The target is CoA ester lyase from Providencia.

Target sequence: MRSKLFVPASRPELYRKALTSASDSVSFDLEDAVKPEDRPEARKFLSQFLDQIPLNSQSQTKDLIVRINSLESDDIRADLQVAVHPNIQIINLPKVESKEQIIELAERINVIAAKKGLKNKLAILGTIETPKGLRNAHEIAGSSEQLVALQLGFGDLLAPFNITTTDMSIRQYIRLQLKMAAAEHQLAVWDSAWPDIHDSEGFIADAQAAKNLGYTGKSCIHPTQIVLANRIFMPTEQEVEQALAIIGTAKNSQHGASQYQGKMIDAPYLAQAYAVVEQIKKYQQKEVE

Starting minibinder sequence: MRSYAREFATQFFKRLLARRGLYSEENMEKIEEIIDKEFDNEEYSENQTLFKAFDEVFKLLEK

In silico complex, binder last:
Amino acid sequence: MRSKLFVPASRPELYRKALTSASDSVSFDLEDAVKPEDRPEARKFLSQFLDQIPLNSQSQTKDLIVRINSLESDDIRADLQVAVHPNIQIINLPKVESKEQIIELAERINVIAAKKGLKNKLAILGTIETPKGLRNAHEIAGSSEQLVALQLGFGDLLAPFNITTTDMSIRQYIRLQLKMAAAEHQLAVWDSAWPDIHDSEGFIADAQAAKNLGYTGKSCIHPTQIVLANRIFMPTEQEVEQALAIIGTAKNSQHGASQYQGKMIDAPYLAQAYAVVEQIKKYQQKEVE
Amino acid sequence: MRSYAREFATQFFKRLLARRGLYSEENMEKIEEIIDKEFDNEEYSENQTLFKAFDEVFKLLEK
């Protein structure tokens, strides 16, 4: 996933535009973008829309995500009944602070999925956007096999504590810290939104900084940001060439250790090469169909 | 002696299945059988074993 487009679930007039957009994923928000009193109607809009999507017509390359409310909220039961759906790939839990939250969510998702006859387990996206969540990120990252990525949220992490949100050295320090937690458990990391929709140069610089730290995608809050994210988070021709060379070297290794450019090929290095090839296959197929 | 590489490969595909919306007990059993078969065969170097395991699992996922 290179781009994730946010859509308030209370805005059903945006659903089709988001679904047909160039984003790699769409996140339907039932949480902070929706006032508590509007959530019952937003769930109705989203449920009706998801039921209208034919199961055999979905894009295999576009992920549909629902951001639910907290496990302690009055909304959680109703949110999960909507979010656990054949057309949803990922459930996003905001403000994750503990591994126990992810474990509980996975269990509740799996119970509902079984009752609905869903064969595959839904993926979980955990948002790290509090000091406690950041401190516990290593533990959170190892919590469940259904947790596939960590989402960084700079706004909620920094602004309440009067920490400058635009300072690049602060952002890179935090990005690296979260990346290390995710890397221990082979999770993807997805970058925080850029809130100024009129600042394309700022978006590009911020996304490139995240890519340099191994982030694979970025949240988009406006369609103009989608094409920028898709371009920046695409593997370069050099990255693809290197990945293919690493795989070919490992293929031809009959005895002993093998090397590429003076580096030993091991499981992490080979896995990184296959990850690059997988990304290219996924995105090139979107261009064909 | 190859337990680290085997565990790394297994974890890699668990995450990949989950990202693709294909994670299930059944799918993991199929993948683990392939990985175990390749790693139980000690005729090859660790890198060749990793390549064979990755190649066979990706062939399976294309079906």

All structures here are predictions, and every gain or loss in binding is computed from them rather than measured.

## Step 1: Y4F and G21K

When it comes to Y4F with G21K, predicted binding gets far worse. In the starting binder, Y4 in helix 1 rests against target P268, and the backbone of loop residue G21 hydrogen-bonds to target N120. The variant cannot be placed reliably on the target. Phenylalanine drops a hydroxyl, and lysine puts a long, charged side chain where there may be little room, but either could be responsible. The starting sequence remains the working design.

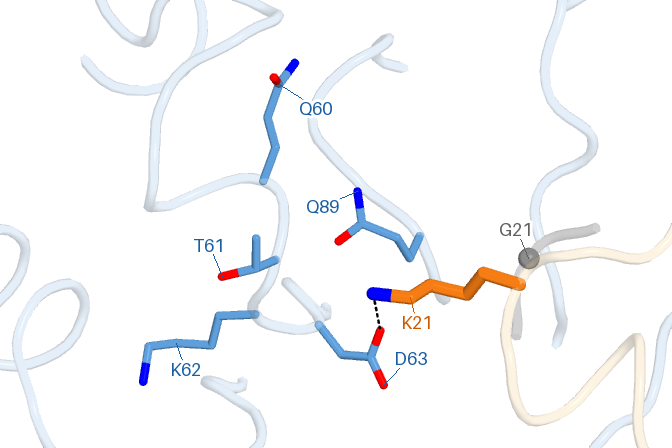
G21K near target K62, D63 and Q89, with the old residue in gray, the new in orange and the target's in blue. The close-ups each come from a single predicted structure, whose polar contacts are dashed; some don't hold up in repeat predictions, and the text doesn't count them.

## Step 2: F8L, F12L and F58I

The binder with F8L, F12L and F58I should bind far less avidly than the working design. Binder F8 lies against target Q186, A267 and P268, F12 against target A271, and F58, in helix 3, against target Y274. With all three rings gone, no dependable complex emerges. Shrinking them together may remove too much hydrophobic surface, though no single ring is shown to be essential. None of these changes is kept.

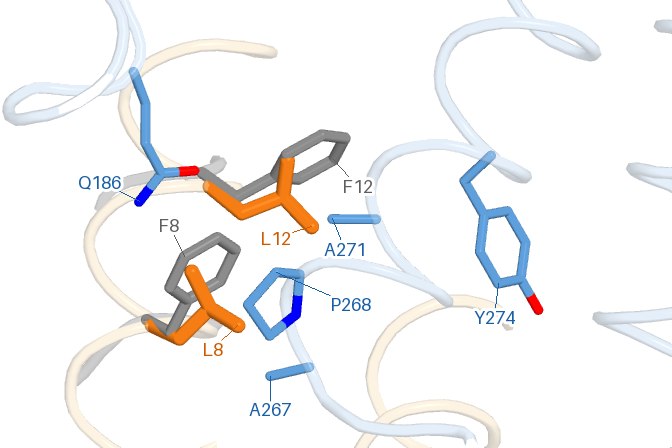
F8L and F12L laid onto the working design's pose, by target Q186, A267, P268 and A271.

## Step 3: L16G, S45H and L50I

Together, L16G, S45H and L50I are likely very detrimental to binding. In the working design, loop residue S45 hydrogen-bonds to target S253, L50 in helix 3 meets target D266 and A267, and L16 has no consistent partner. The variant's position is uncertain. Glycine and β-branched isoleucine both suit helices less well than leucine, so the binder's own fold may suffer along with its contacts. All three are dropped.

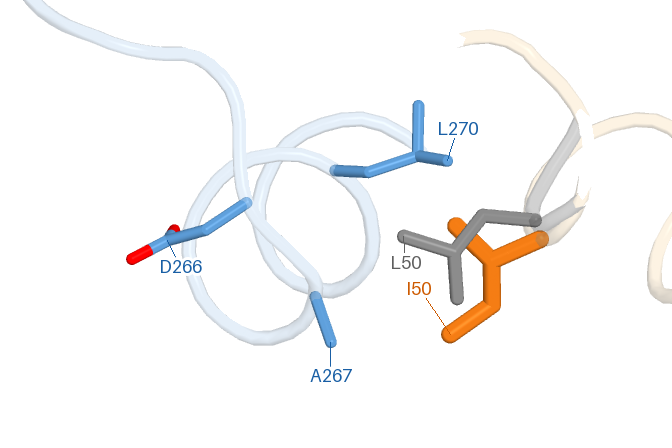
L50I overlaid on the working design's pose, beside target D266, A267 and L270.

## Step 4: A5E and R15Y

Modelled binding under A5E and R15Y is severely impaired. Binder R15, in helix 1, hydrogen-bonds to the backbone of target S144, L147 and H185 and leans on target Q186 and L187, while binder A5 only grazes target A267. The variant finds no clear binding mode. A rigid, neutral tyrosine probably cannot replace a flexible, positive group among backbone carbonyls, although the new glutamate may also contribute. The working design stands.

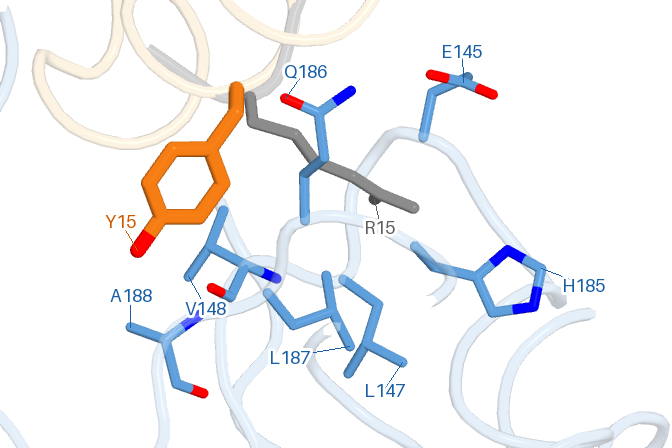
R15Y superimposed on the working design's pose, among target E145, L147, H185 and Q186.

## Step 5: G21A, N47Q and F51H

G21A, N47Q and F51H are predicted to leave the binder about as potent as the working design. A21 keeps the backbone bond to target N120 and adds contact with target Q89. In helix 3, Q47 retains the bond to the backbone of target I265 but trades the one to S258 for packing against A250, A257 and I265. Binder H51 stays against target A250 and K251, loses I247 and hydrogen-bonds to Y274. The gains and losses may cancel, and the changes are not adopted.

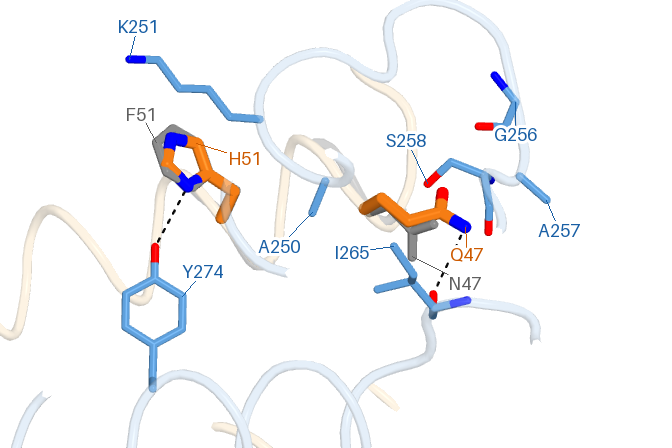
N47Q and F51H with target A250, K251, S258, I265 and Y274.

## Step 6: R15S and D55K

With R15S and D55K, computed binding gets much worse. Serine is probably too short to reach the target backbone at S144, L147 and H185 as binder R15 does. D55K reverses a charge in helix 3, at a position that only brushes target Y274. Lacking a trustworthy complex, the loss of the arginine's bonds is a plausible but unproven cause. Neither change is retained.

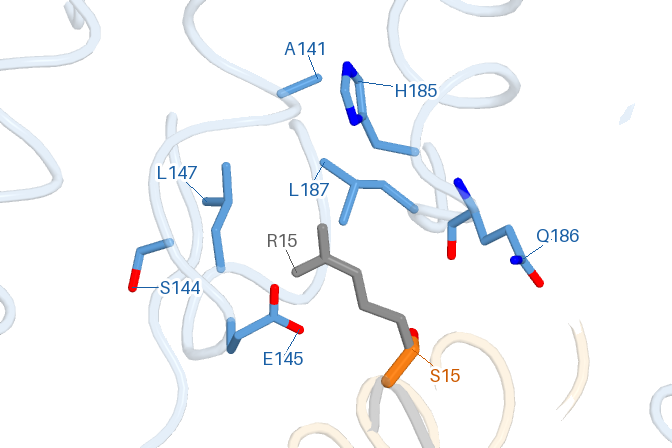
R15S laid onto the working design's pose, near target S144, L147 and H185.

## Step 7: A18E and R19K

The binder with A18E and R19K should bind much less avidly than the working design. In helix 1, A18 makes faint contact with target A123, E145 and V148, and R19 sits against target V148. The new residues cannot be located with confidence. Glutamate may be unwelcome on a partly hydrophobic patch beside acidic target E145, and lysine may fit less well than arginine. Both are discarded.

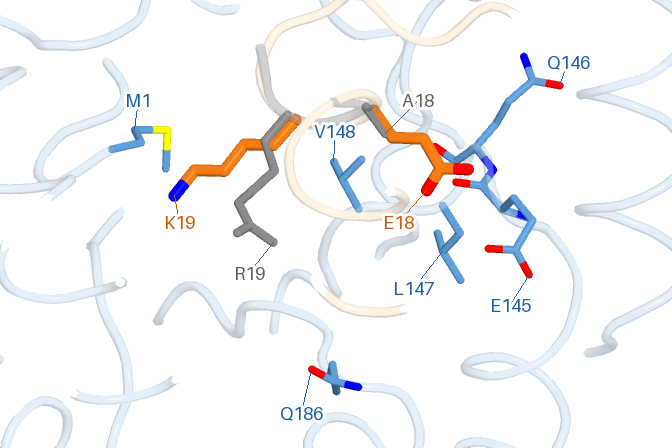
R19K and A18E overlaid on the working design's pose, by target E145, Q146 and V148.

## Step 8: Q11Y and L50K

The pairing of Q11Y and L50K is likely highly detrimental to binding. Binder Q11, in helix 1, touches target Q186, and binder L50 covers target D266 and A267. The variant has no well-defined interface. A bulky ring at 11 could crowd the target, or a charge at 50 could be costly to bury. The working design is unchanged.

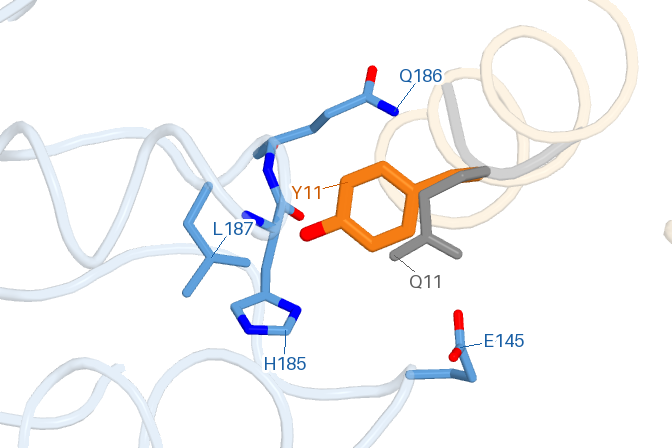
Q11Y superimposed on the working design's pose, near target E145, H185 and Q186.

## Step 9: F8V and R15K

Predicted binding under F8V and R15K is improved. V8 keeps contact with target A267 and P268 but no longer lies against Q186. Binder K15 still hydrogen-bonds to the target backbone at S144 and L147, and exchanges H185 for E145. Meanwhile, binder F12 gains a backbone hydrogen bond to target Q186 and contact with Y274 and A275.

The smaller side chains may let helix 1 settle more snugly while lysine preserves a positive hydrogen-bond donor, but their effects are not separated. Both enter the working design.

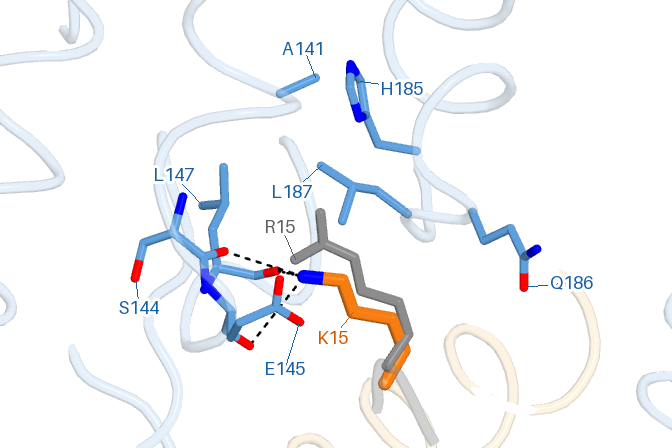
R15K among target S144, E145, L147, H185 and L187.

## Step 10: A18L and F51Y

A18L and F51Y are expected to make the binder more potent than the working design. Where alanine hardly reached the target, L18 presses against target Q146 and V148. Binder Y51 meets target I247 and K251 just as phenylalanine did. Elsewhere, binder K15 loses its bond to target S144 and its contact with L187, and binder Y23 loses contact with target E145. Better filling at position 18 may outweigh these losses, though it is not tested alone. Both changes are carried forward.

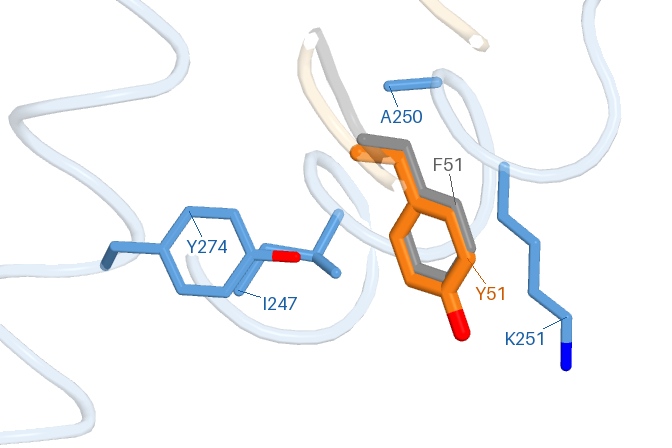
F51Y beside target I247, A250, K251 and Y274.

## Step 11: K14R, S24T and Y51Q

When it comes to K14R, S24T and Y51Q, modelled binding gets better. R14 in helix 1 keeps the salt bridge to target E145, and loop residue T24 firms up a marginal contact with target N120. Binder Q51 gives up target I247, stays against K251 and forms hydrogen bonds with Y274.

Binder K15 also regains target L187, and target K121 picks up contact from binder L18 and a salt bridge from binder E25, while binder V8 loses target P268. The benefit may be spread across these adjustments. All three changes join the working design.

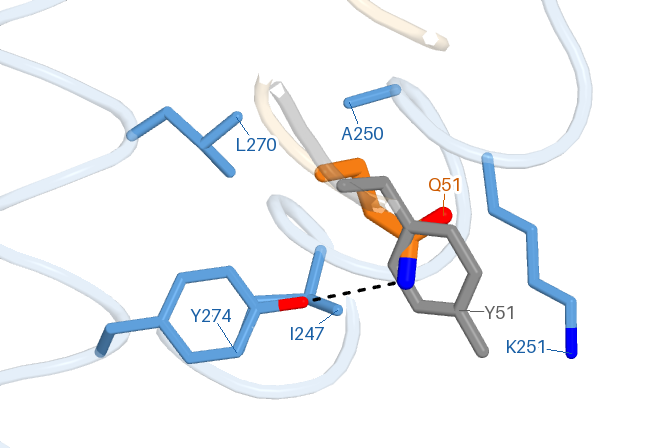
Y51Q with target I247, K251, L270 and Y274.

## Step 12: Q11R and E43K

The binder with Q11R and E43K should bind about as avidly as the working design. Binder Q11 now only skims target E145 and Q186, and arginine makes fuller contact with Q186, apparently to little effect. Binder loop position 43 has no lasting target contact with either charge. Neither change is kept.

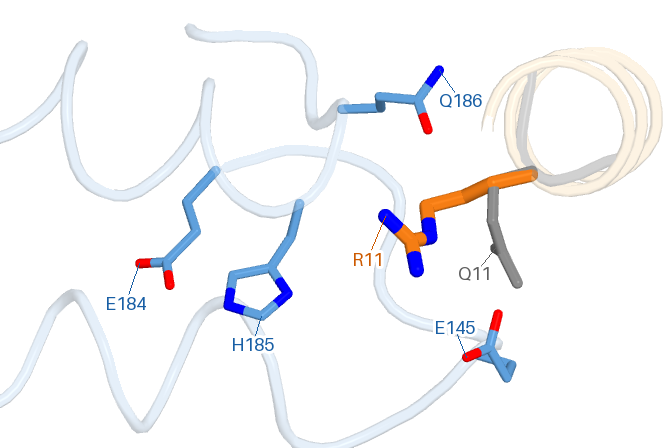
Q11R near target E145, E184, H185 and Q186.

## Step 13: Q51Y and D55E

Q51Y with D55E is likely about neutral for binding. Y51 recovers contact with target I247 but forfeits the glutamine's hydrogen bonds to target Y274. Binder E55 hydrogen-bonds to that tyrosine, as D55 does, and also lies against it, while binder R20 adds packing with target E278. This looks like a roughly even exchange, and it cautions against crediting step 11 to glutamine alone. The working design keeps Q51 and D55.

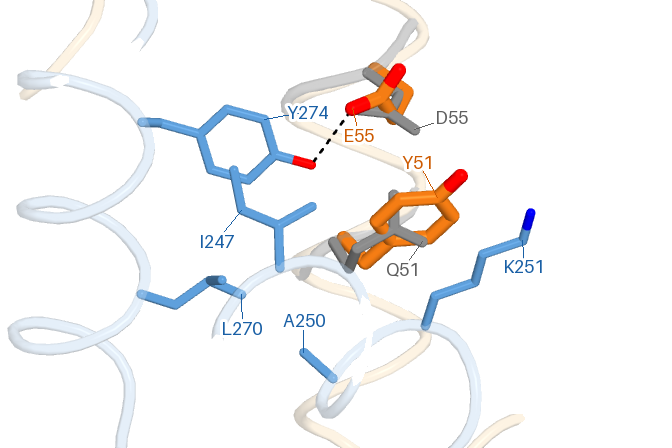
Q51Y and D55E beside target I247, K251 and Y274.

## Step 14: Q11L, K15D and S45V

Computed binding under Q11L, K15D and S45V is greatly impaired. Binder K15 hydrogen-bonds to the target backbone at E145 and L147, binder S45 does so at target S253, and binder Q11 is only lightly engaged. The variant yields no reliable complex. Aspartate, short and negative, is probably a poor partner for backbone carbonyls, and valine lacks serine's hydroxyl, so two sites may be disrupted at once. None of the changes is adopted.

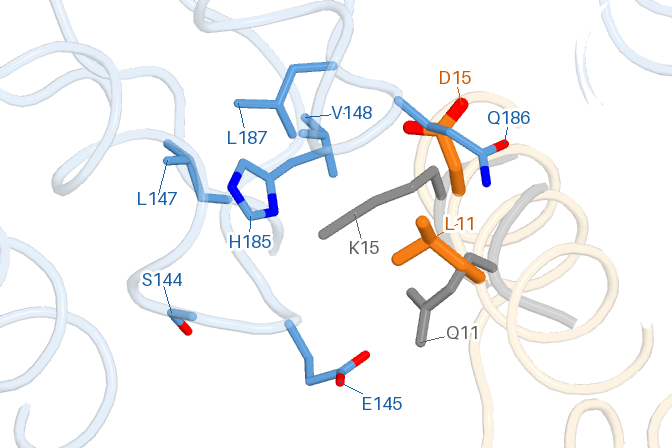
K15D and Q11L laid onto the working design's pose, near target E145, L147, V148 and Q186.

## The final design

The best design is that of step 11, predicted to bind far better than the start. It carries F8V, K14R, R15K, A18L, S24T and F51Q.

Final sequence: MRSYAREVATQFFRKLLLRRGLYTEENMEKIEEIIDKEFDNEEYSENQTLQKAFDEVFKLLEK

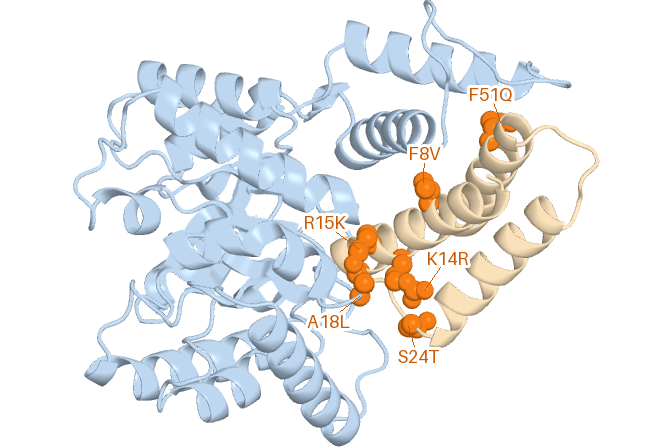
The whole final complex, with the target pale blue, the binder pale orange and side chains that differ from the start as orange spheres.

## What this target wants from a binder

In helix 1, the predictions favor a long, positive hydrogen-bond donor at binder position 15, facing the target backbone at E145 and L147. They also favor a positive residue at 14 for target E145 and a hydrophobic one such as leucine at 18 for target V148. Valine suffices at 8, with binder F12, F54 and F58 retained over the target helix bearing A271 and Y274.

Polar contacts surround this core. The backbones of binder G21 and Y23 bond to target N120 and K121, and binder S45, N47 and Q48 bond to target S253, S258 and K251. Binder E25, R20 and E62 form salt bridges with target K121, E278 and K281, respectively. Binder position 51 appears tolerant, taking either a ring against target I247 or a hydrogen-bonding partner for Y274.

The predictions disfavor variants with tyrosine, serine or aspartate at 15, glutamate at 18, lysine at 21, glycine at 16, replacements of S45 or L50, or several interface phenylalanines shrunk together. Because every step combines changes, these are substitutions to be wary of rather than individually established causes.